Binder recognition of a bacterial isopentenyl-diphosphate Delta-isomerase

A surface that mixes aromatic rings with charged and hydroxyl groups poses a double problem: a binder must cover the nonpolar patches without stranding the polar groups beside them. The target here, a bacterial isopentenyl-diphosphate Delta-isomerase, presented such a surface on its strands and a neighbouring helix. All structures and binding outcomes below came from prediction, and none was measured.

Target sequence: EKIEAHEKALLHRAFSVFIFNDDGELLLQQRAVSKYHSGGLWTNTCCSHPRPGETTIDAAKRRLREEMGFETSLSKAFDFVYKSNFENGLTEHEFDHVYIGYYNGNVLPDHNEVENYAFRSLEKISEYLH

Starting binder, 92 residues: MEEPRISFKDFVQLAIELLKRLAKKSKSRESRLRRAARFVTLINMAQRLGGKKVPEEDVKPIVEQILSQSGDPELVRRFERLIREYFRERRR

Modelled complex:
């Protein structure tokens, strides 16, 4: 049995950041169009992986500033473990840490990574997320 | 014997219905935002799975982790009831 690759997959940490405004709308980002031929996918405010030795909260704050151009206080909402086997034989096994924050100021995205942004109500987000 | 299967999208639809029924009971903005984050996470998981069917054993632990950390035992109980009803109907 080949188990070494599976054991390393168990160490994959991740974070998700959800930023809301006064109206309770979620800040979405559109990934840079150059990376997707369907015109860029809309996704959460910010999602990524921490660097080795970096805490998930520090990574969340760093990437939010890098991608969206602002800083705000973040609170941990929950975490969960997710495992998925892809058709190409790869396994994704994440320990995802979810942070929430509140912000009503200017969003200044890094156009190398983010094509556009929008605040959307929760009732409509399923229409935007792909 | 083949176990009943559910798409993660179907699971998320059940969660959406439950969250809508409970939304008007939220007392604080913090509580509403934490609930919203759980809702968005469930939507993301459904879209990541792309509508493919997965066994309940793969979906249930993810949803339970997300909902059990809410601090709202009524939310968990109502969702568990919806899940049981969903799978009971699929066995007919």
């Amino acid at each position: 049995e080949k188990i070494e690759a599976h054991e390393k997959a168990l160490l994959h940490r991740a974070f998700s950041v959800f930023i809301f405004n006064d109206d309770g709308e979620l800040l979405l980002q559109q990934r840079a169009v150059s990376k997707y031929h369907s015109g860029g996918l809309w996704t959460n405010t910010c999602c990524s992986h921490p660097r080795p030795g970096e805490t998930t909260i520090d990574a969340a704050k760093r990437r939010l500033r890098e991608e969206m151009g602002f800083e705000t206080s973040l609170s941990k909402a929950f975490d969960f473990v997710y495992k998925s086997n892809f058709e190409n034989g790869l396994t994704e096994h994440e320990f995802d840490h979810v942070y929430i924050g509140y912000y009503n100021g200017n969003v200044l995205p890094d156009h190398n990574e983010v094509e556009n942004y929008a605040f959307r109500s929760l009732e409509k987000i399923s229409e935007y997320l792909h | 014997m083949e176990e009943p299967r559910i798409s993660f999208k179907d699971f998320v639809q059940l969660a959406i219905e439950l969250l809508k029924r409970l939304a008007k009971k939220s007392k604080s903005r913090e509580s509403r935002l934490r609930r919203a984050a759980r809702f968005v996470t469930l939507i993301n998981m459904a879209q990541r799975l792309g509508g493919k069917k997965v066994p309940e054993e793969d979906v249930k632990p993810i949803v339970e982790q997300i909902l059990s950390q809410s601090g709202d035992p009524e939310l968990v109980r109502r969702f568990e009831r919806l899940i049981r009803e969903y799978f009971r109907e699929r066995r007919r």

The starting binder laid its second helix across target F18, F20, F78 and F80, with its third helix alongside, near target F78 through Y82. Each design was made from the best one so far, called the template, and compared with it. Edits always refer to the binder.

1. With A36L, R38V, Q47L and I66V, the binder was predicted to bind the target far less readily. In the second helix, L36 and V38 kept their predecessors' partners, target F20 and F78, while L47 reached target W42, T43 and L129. In the third, V66 held target F80 but released F78. Binder R29 lost its hydrogen bond to target Y102, and L33 left target F20. The new nonpolar contacts apparently did not repay these losses, though no single edit could be blamed.

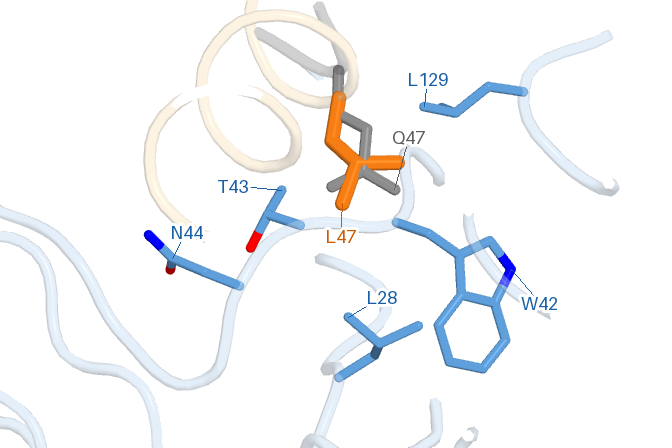
Q47L near target W42, T43 and L129, with the old binder laid onto the new pose; in close-ups the old side chain is gray, the new one orange and target residues blue. These views use one predicted model apiece and draw its polar contacts as dashes; the description keeps to bonds found in a majority of the models.

2. Once L33F, A37V and R38H were introduced, the modelled interaction weakened greatly. The original residues, all in the second helix, had rested against target F20, F18 and F78, respectively. The new binder could not be placed reliably, so its contacts were unknown. Extra bulk at 33 and 37 may have held the helix off the strands.

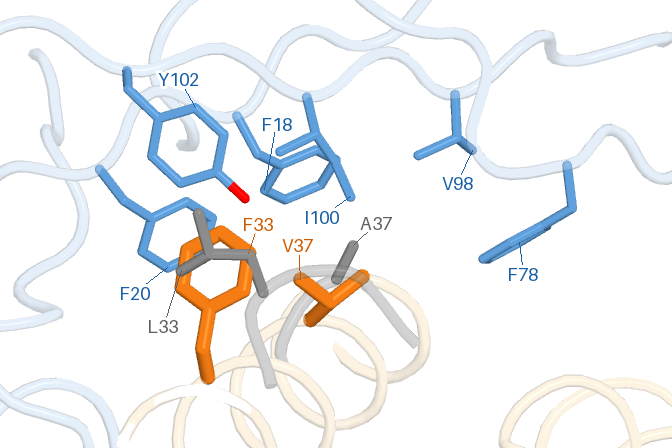
A37V and L33F with target F18, F20, I100 and Y102.

3. Following R29E, F39K, I43M and I62V, the target was expected to be bound less well than by the template. E29 gave up the arginine's hydrogen bond to target Y102. K39 traded nonpolar contact with target L122 for a hydrogen bond to S126, and M43 extended to target I125. The shorter V62 kept target Y82 but lost F80. Reduced cover of hydrophobic side chains was one plausible cost.

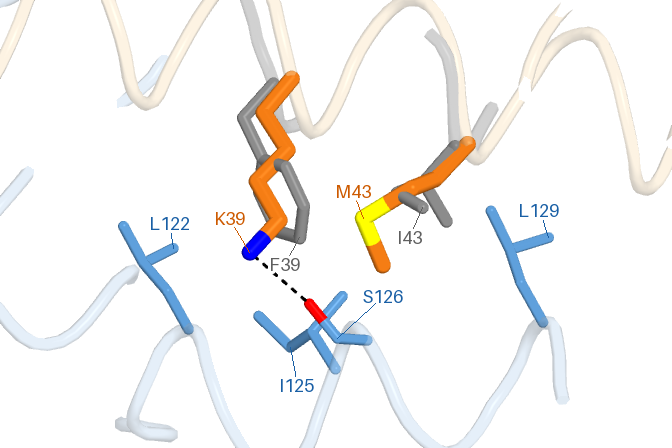
I43M and F39K with target L122, I125, S126 and L129.

4. For Q69A, the model returned essentially unaltered binding. The glutamine, in the third helix, had touched target F78 and hydrogen-bonded to the backbone of D79. Alanine kept only the ring contact. The bond thus seemed to contribute little, as is common where water can substitute.

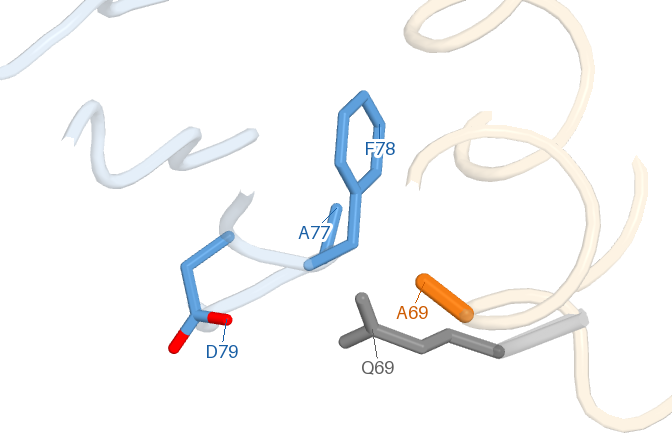
Q69A with target A77, F78 and D79.

5. Introduced together, L33F, A37P and F39W gave a predicted affinity that was severely compromised. F33 moved from target F20 to G24, and P37 from target F18 to I100, while W39 stayed with target L122. Binder R29 and A36 also lost their partners, target Y102 and F20. Proline lacks the amide hydrogen that a helix needs and may have distorted this central segment, although the larger rings could also have contributed.

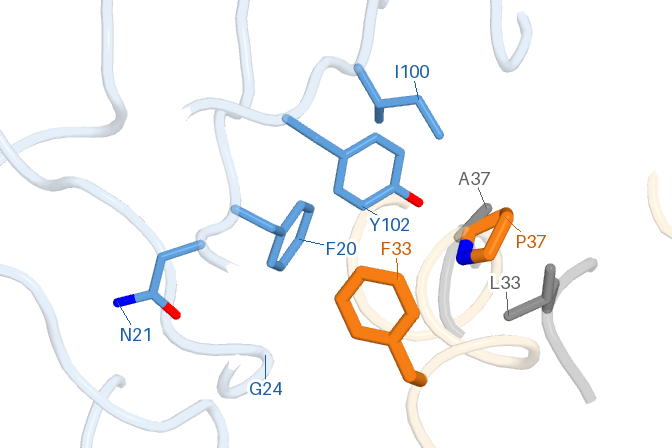
A37P and L33F near target F20, G24 and I100, with the old binder laid onto the new pose.

6. The R34H design was computed to be about as tight as the template. The arginine had hydrogen-bonded to the backbone of target K76 and leaned against I100. Histidine lost the bond but lay against target A77 as well as I100, perhaps an even exchange. The edit was not kept.

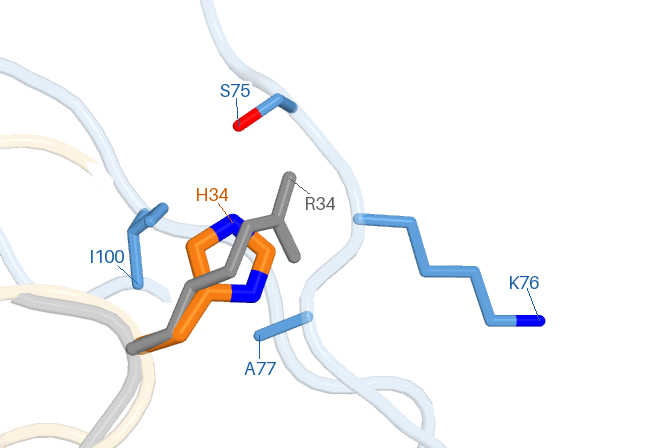
R34H with target K76, A77 and I100.

7. With V54I, the binder was predicted to bind the target more readily. Neither residue at this strand position made lasting contact with the target, yet the pose shifted. The first helix engaged, with binder V12 against target S126 and I16 against target L122 and E123. Meanwhile, binder F39 left target L122, and I62 and Q65 loosened their hold on target Y82 and F80. The contacts did not explain how an added methylene caused this. V54I entered the template.

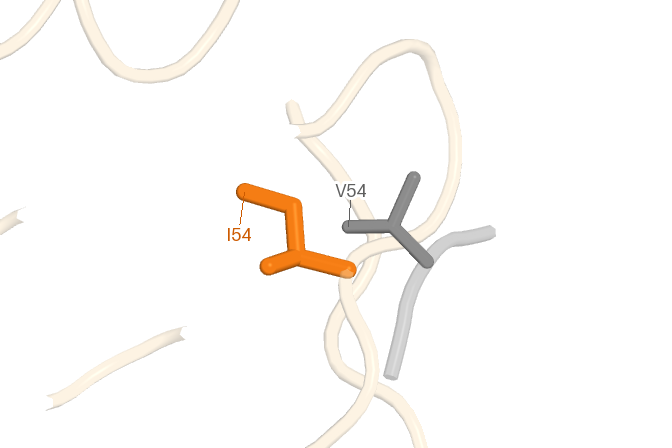
V54I, with the old binder laid onto the new pose and no target residue close enough to be drawn.

8. Once L19S, R29L, E30Q and I66P were introduced, the modelled interaction became much weaker. Binder R29 had lain against target Y102 and I66 against target F80, whereas L19 and E30 had only grazed the surface. No dependable placement emerged for the new design. A proline in the third helix was a reasonable suspect, but its effect could not be separated from the others.

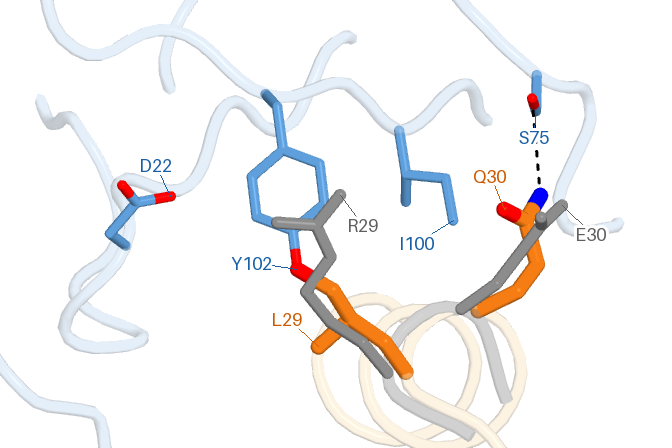
R29L and E30Q with target D22, S75, I100 and Y102.

9. Following R29A, R38A, I43V and E89R, the target was expected to be bound far less well. The alanines lost contact with target Y102 and nearly lost F78, both previously covered by arginine. V43 settled against target I125 and L129, and position 89 remained outside the interface. The pose shifted, and binder V12 and I16 lost their contacts with the target helix, suggesting that the arrangement gained in design 7 was easily disturbed.

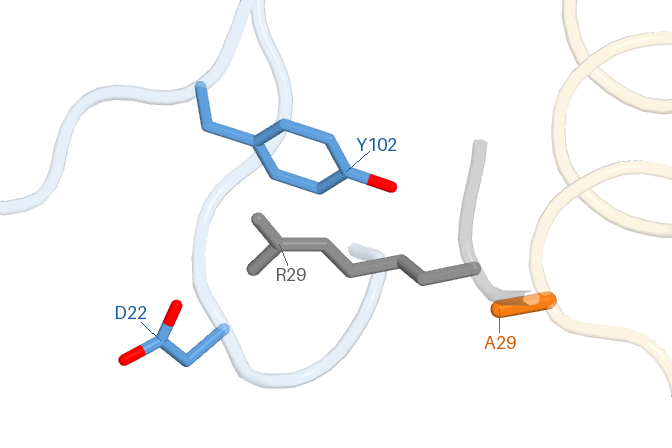
R29A with target D22 and Y102.

10. For I16E, the model returned greatly impaired binding. The isoleucine had joined the first helix to target L122 and E123; the glutamate merely brushed target S126. The pose shifted and binder V12 and K20 lost their partners, despite new contacts elsewhere. A carboxylate is costly to bury beside leucine and could also be repelled by target E123, so this position appeared to need a nonpolar side chain.

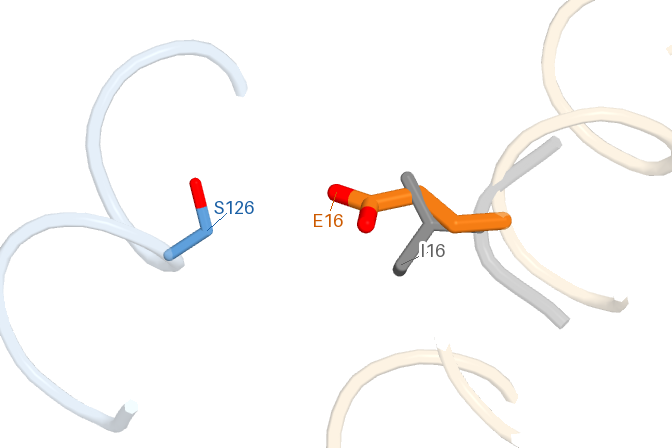
I16E near target S126, with the old binder laid onto the new pose.

11. Introduced together, L33D, A36T, Q47R and I66V gave an improved predicted affinity. D33 retained the leucine's contact with target F20 and added a hydrogen bond to Y102, whose hydroxyl is a natural partner for a carboxylate. T36 lay against target F20 and L122, which alanine had only skimmed. R47 made glancing contacts around target W42 and L129, and V66 touched both target F78 and F80. Binder L19 replaced I16 against target L122, and Q65 bonded to the backbone of target K83. The credit could not be divided, and all four edits were carried forward.

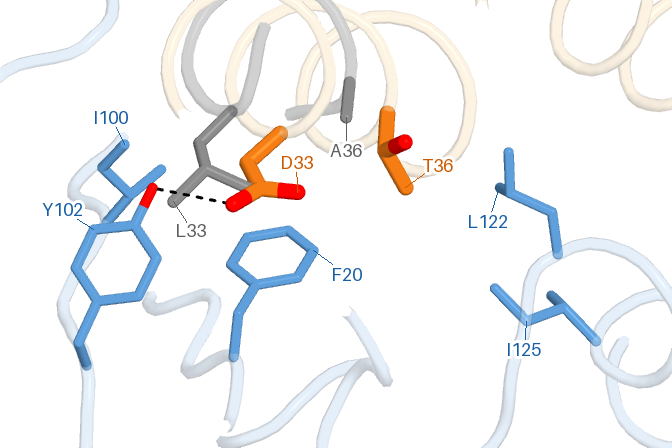
L33D and A36T with target F20, Y102 and L122.

12. The design bearing Q13E, N44M and Q69S was computed to be tighter than the template. Binder N44 had hydrogen-bonded to target N44; methionine instead lay against target T43 and L129, a setting that plausibly suited its flexible, nonpolar chain. E13 lost a faint contact with target S126, and S69 gave up target F80 and a backbone bond to V81. Binder V12 gained target H130, and R48 gained target Y82. All three edits joined the template, with the methionine's share unproven.

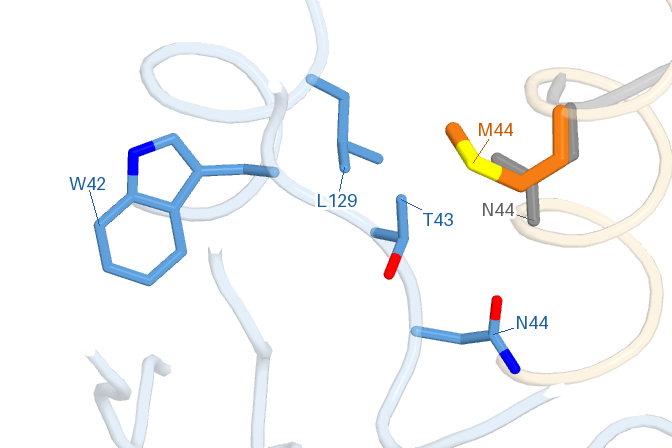
N44M with target T43, N44 and L129.

13. With M45I, G51L and S70V, the binder was predicted to bind less readily. I45 kept the methionine's partners, target F80 and Y82, while L51, in a loop, stayed clear of the target, as glycine had. V70 gained target F78. However, binder K9 and V12 lost target H130, and R48 lost target Y82. The edited residues' own contacts did not explain the decline; replacing a loop glycine may have strained the fold.

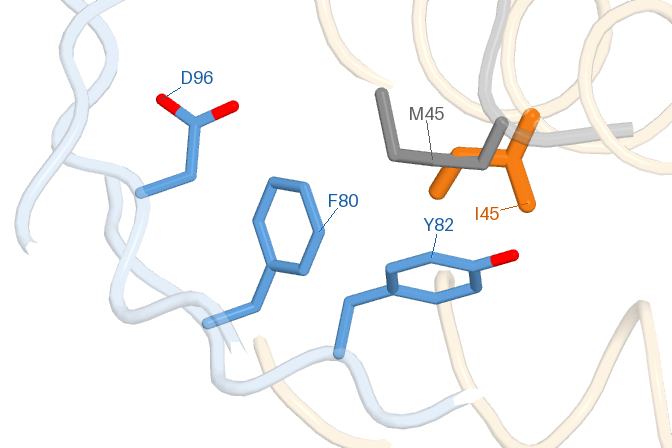
M45I with target F80, Y82 and D96.

14. Once L19V, A23R, R34K and I62Q were introduced, the modelled interaction weakened sharply. V19 still met target L122, and R23 added a salt bridge to target E123. K34 kept its nonpolar contacts but lost the arginine's bonds to the backbone of target K76 and A77. Q62 no longer grazed target Y82, and binder V40 and Q65 lost target L129 and K83. Since histidine had been tolerated at 34 in an earlier template, the lost backbone bonds were an uncertain explanation.

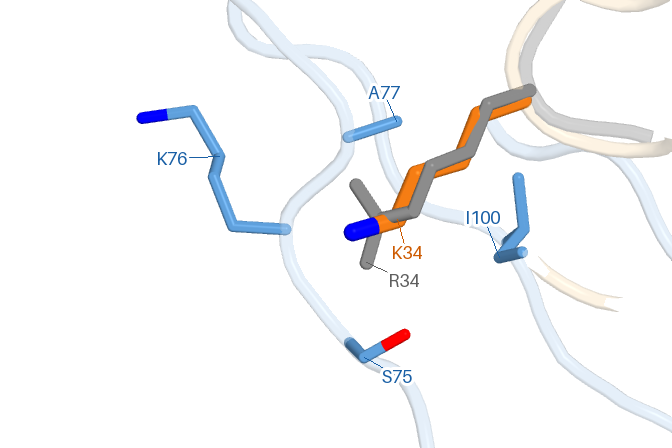
R34K with target K76, A77 and I100.

15. Following I16S, R29M, M44F and V66A, the target was expected to be bound much less well. The smaller S16 and A66 let go of target I125 and F80. M29 stayed against target Y102 but could not reproduce the arginine's salt bridge to D22 or its backbone bond to N21. F44 kept target T43 and L129 and added N44. The losses spanned three helices and probably acted together.

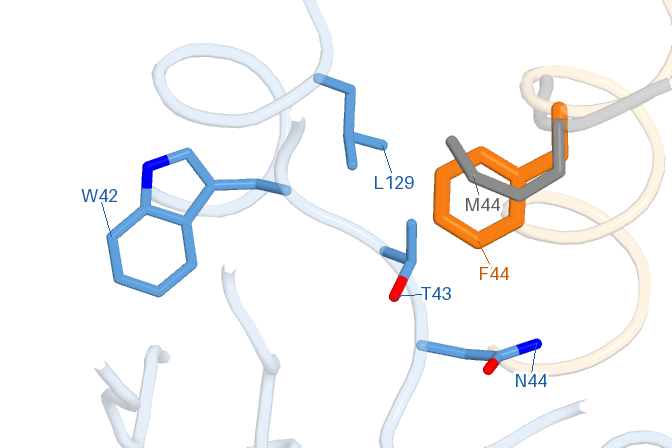
M44F with target T43, N44 and L129.

16. For F8W, R38W, M44T and Q65F, the model returned severely impaired binding. The tryptophans found only their predecessors' partners, target H130 and F78. The short T44 lost target L129 and scarcely reached T43. F65 exchanged a backbone bond to target K83 for contact with Y82. Added aromatic surface apparently could not offset the lost reach and hydrogen bonding.

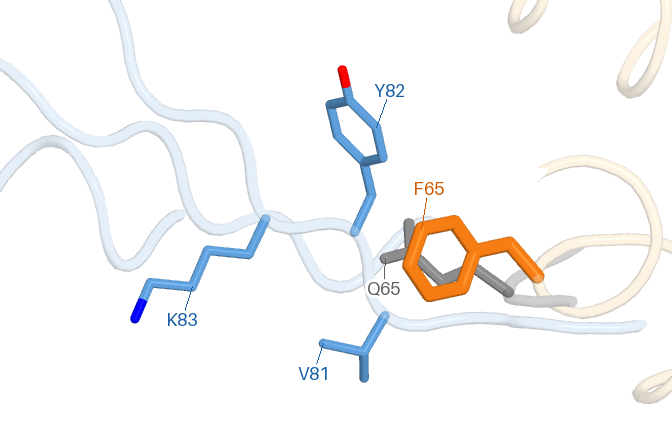
Q65F with target V81, Y82 and K83.

17. Introduced together, E30M, A37V, V40Y and R48D gave a predicted affinity that was heavily compromised. M30 met target Y102, V37 spread from target F18 to F20 and I100, and Y40 reached target L26, L122 and I125 while leaving L129. D48 lost the arginine's contact with target Y82 and its salt bridges to E92 and E94. Reversing the charge near these acids was a likely cost. Crowding may have been another, since binder M45 also left target F80.

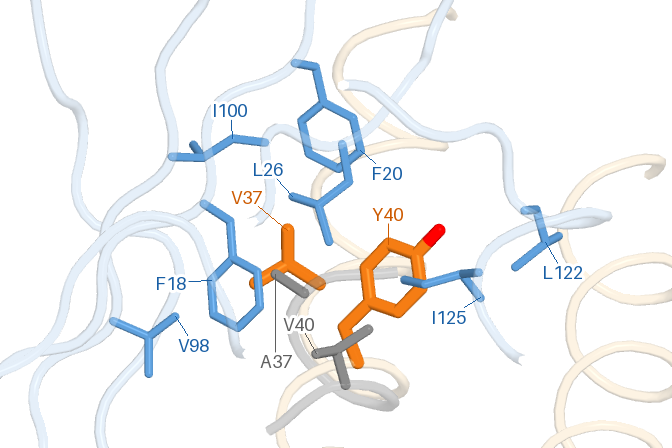
V40Y and A37V with target F18, F20, L26, I100, L122 and I125.

18. The I16E design, now made from the later template, was computed to be looser than that template. Glutamate exchanged contact with target I125 for a hydrogen bond to S126, while binder K9, T41 and M44 lost target H130, F78 and L129, respectively. The penalty was smaller than in design 10, but a polar bond again seemed no substitute for nonpolar cover.

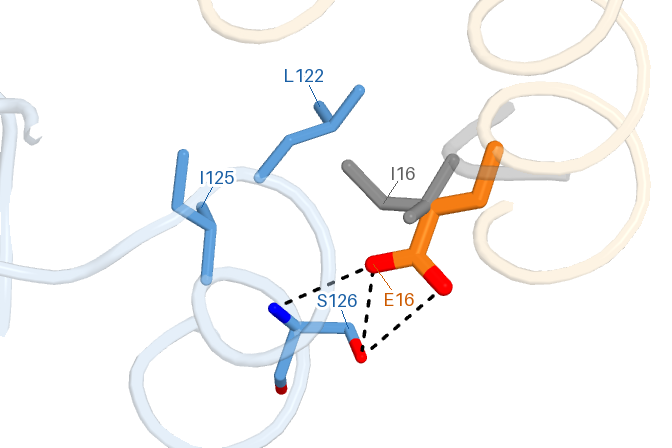
I16E with target L122, I125 and S126.

19. With R38V, the binder was predicted to bind about as before. Valine touched target F78 just as arginine had, and the changes elsewhere were modest, including the loss of the bond from binder R34 to target K76. The arginine's hydrocarbon stem therefore seemed to matter more than its charge. The edit was not kept.

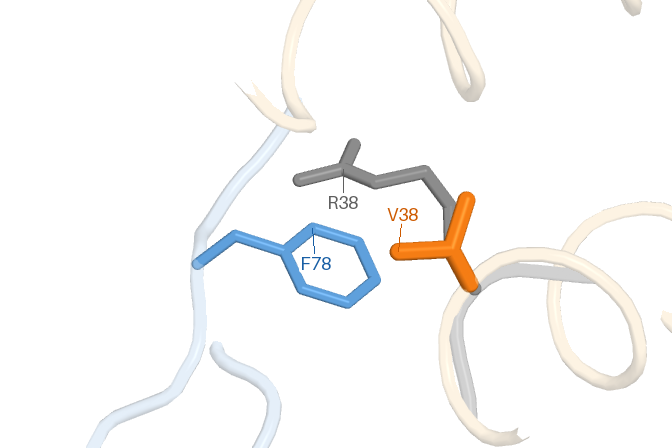
R38V with target F78.

Design 12 was the best overall, carrying Q13E, L33D, A36T, N44M, Q47R, V54I, I66V and Q69S. It was predicted to bind far better than the starting binder, with a confidently modelled interface.

Final binder: MEEPRISFKDFVELAIELLKRLAKKSKSRESRDRRTARFVTLIMMARRLGGKKIPEEDVKPIVEQVLSSSGDPELVRRFERLIREYFRERRR

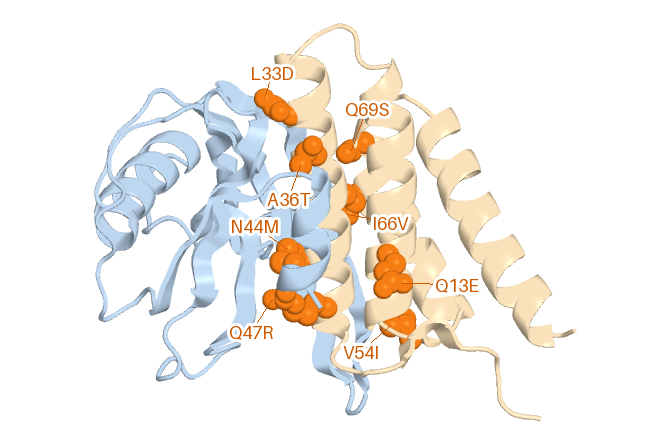
The final complex, with the target pale blue, the binder pale orange and side chains that differ from the start as orange spheres.

The predictions favored an unbroken second helix with compact residues, T36, A37, V40 and T41, over target F18, F20, F78 and F80. Longer, flexible M44 and M45 reached target L129 and Y82, and V66 covered target F80 from the third helix. Against the target helix, they favored nonpolar V12, I16 and L19, along with I54, which acted without direct contact. Polar residues framed this core: binder R29 at target D22, D33 at target Y102, R48 at target E92 and E94, and R34, R47 and Q65 at the target backbone. Positions 34, 38 and 69 each tolerated a substitution.

The clearest thing to avoid was an acid at binder position 16. Helical prolines, added bulk at 33, 37 or 40, and removal of arginine at 29 or 48 also accompanied weaker predicted binding, though only in combination with other edits.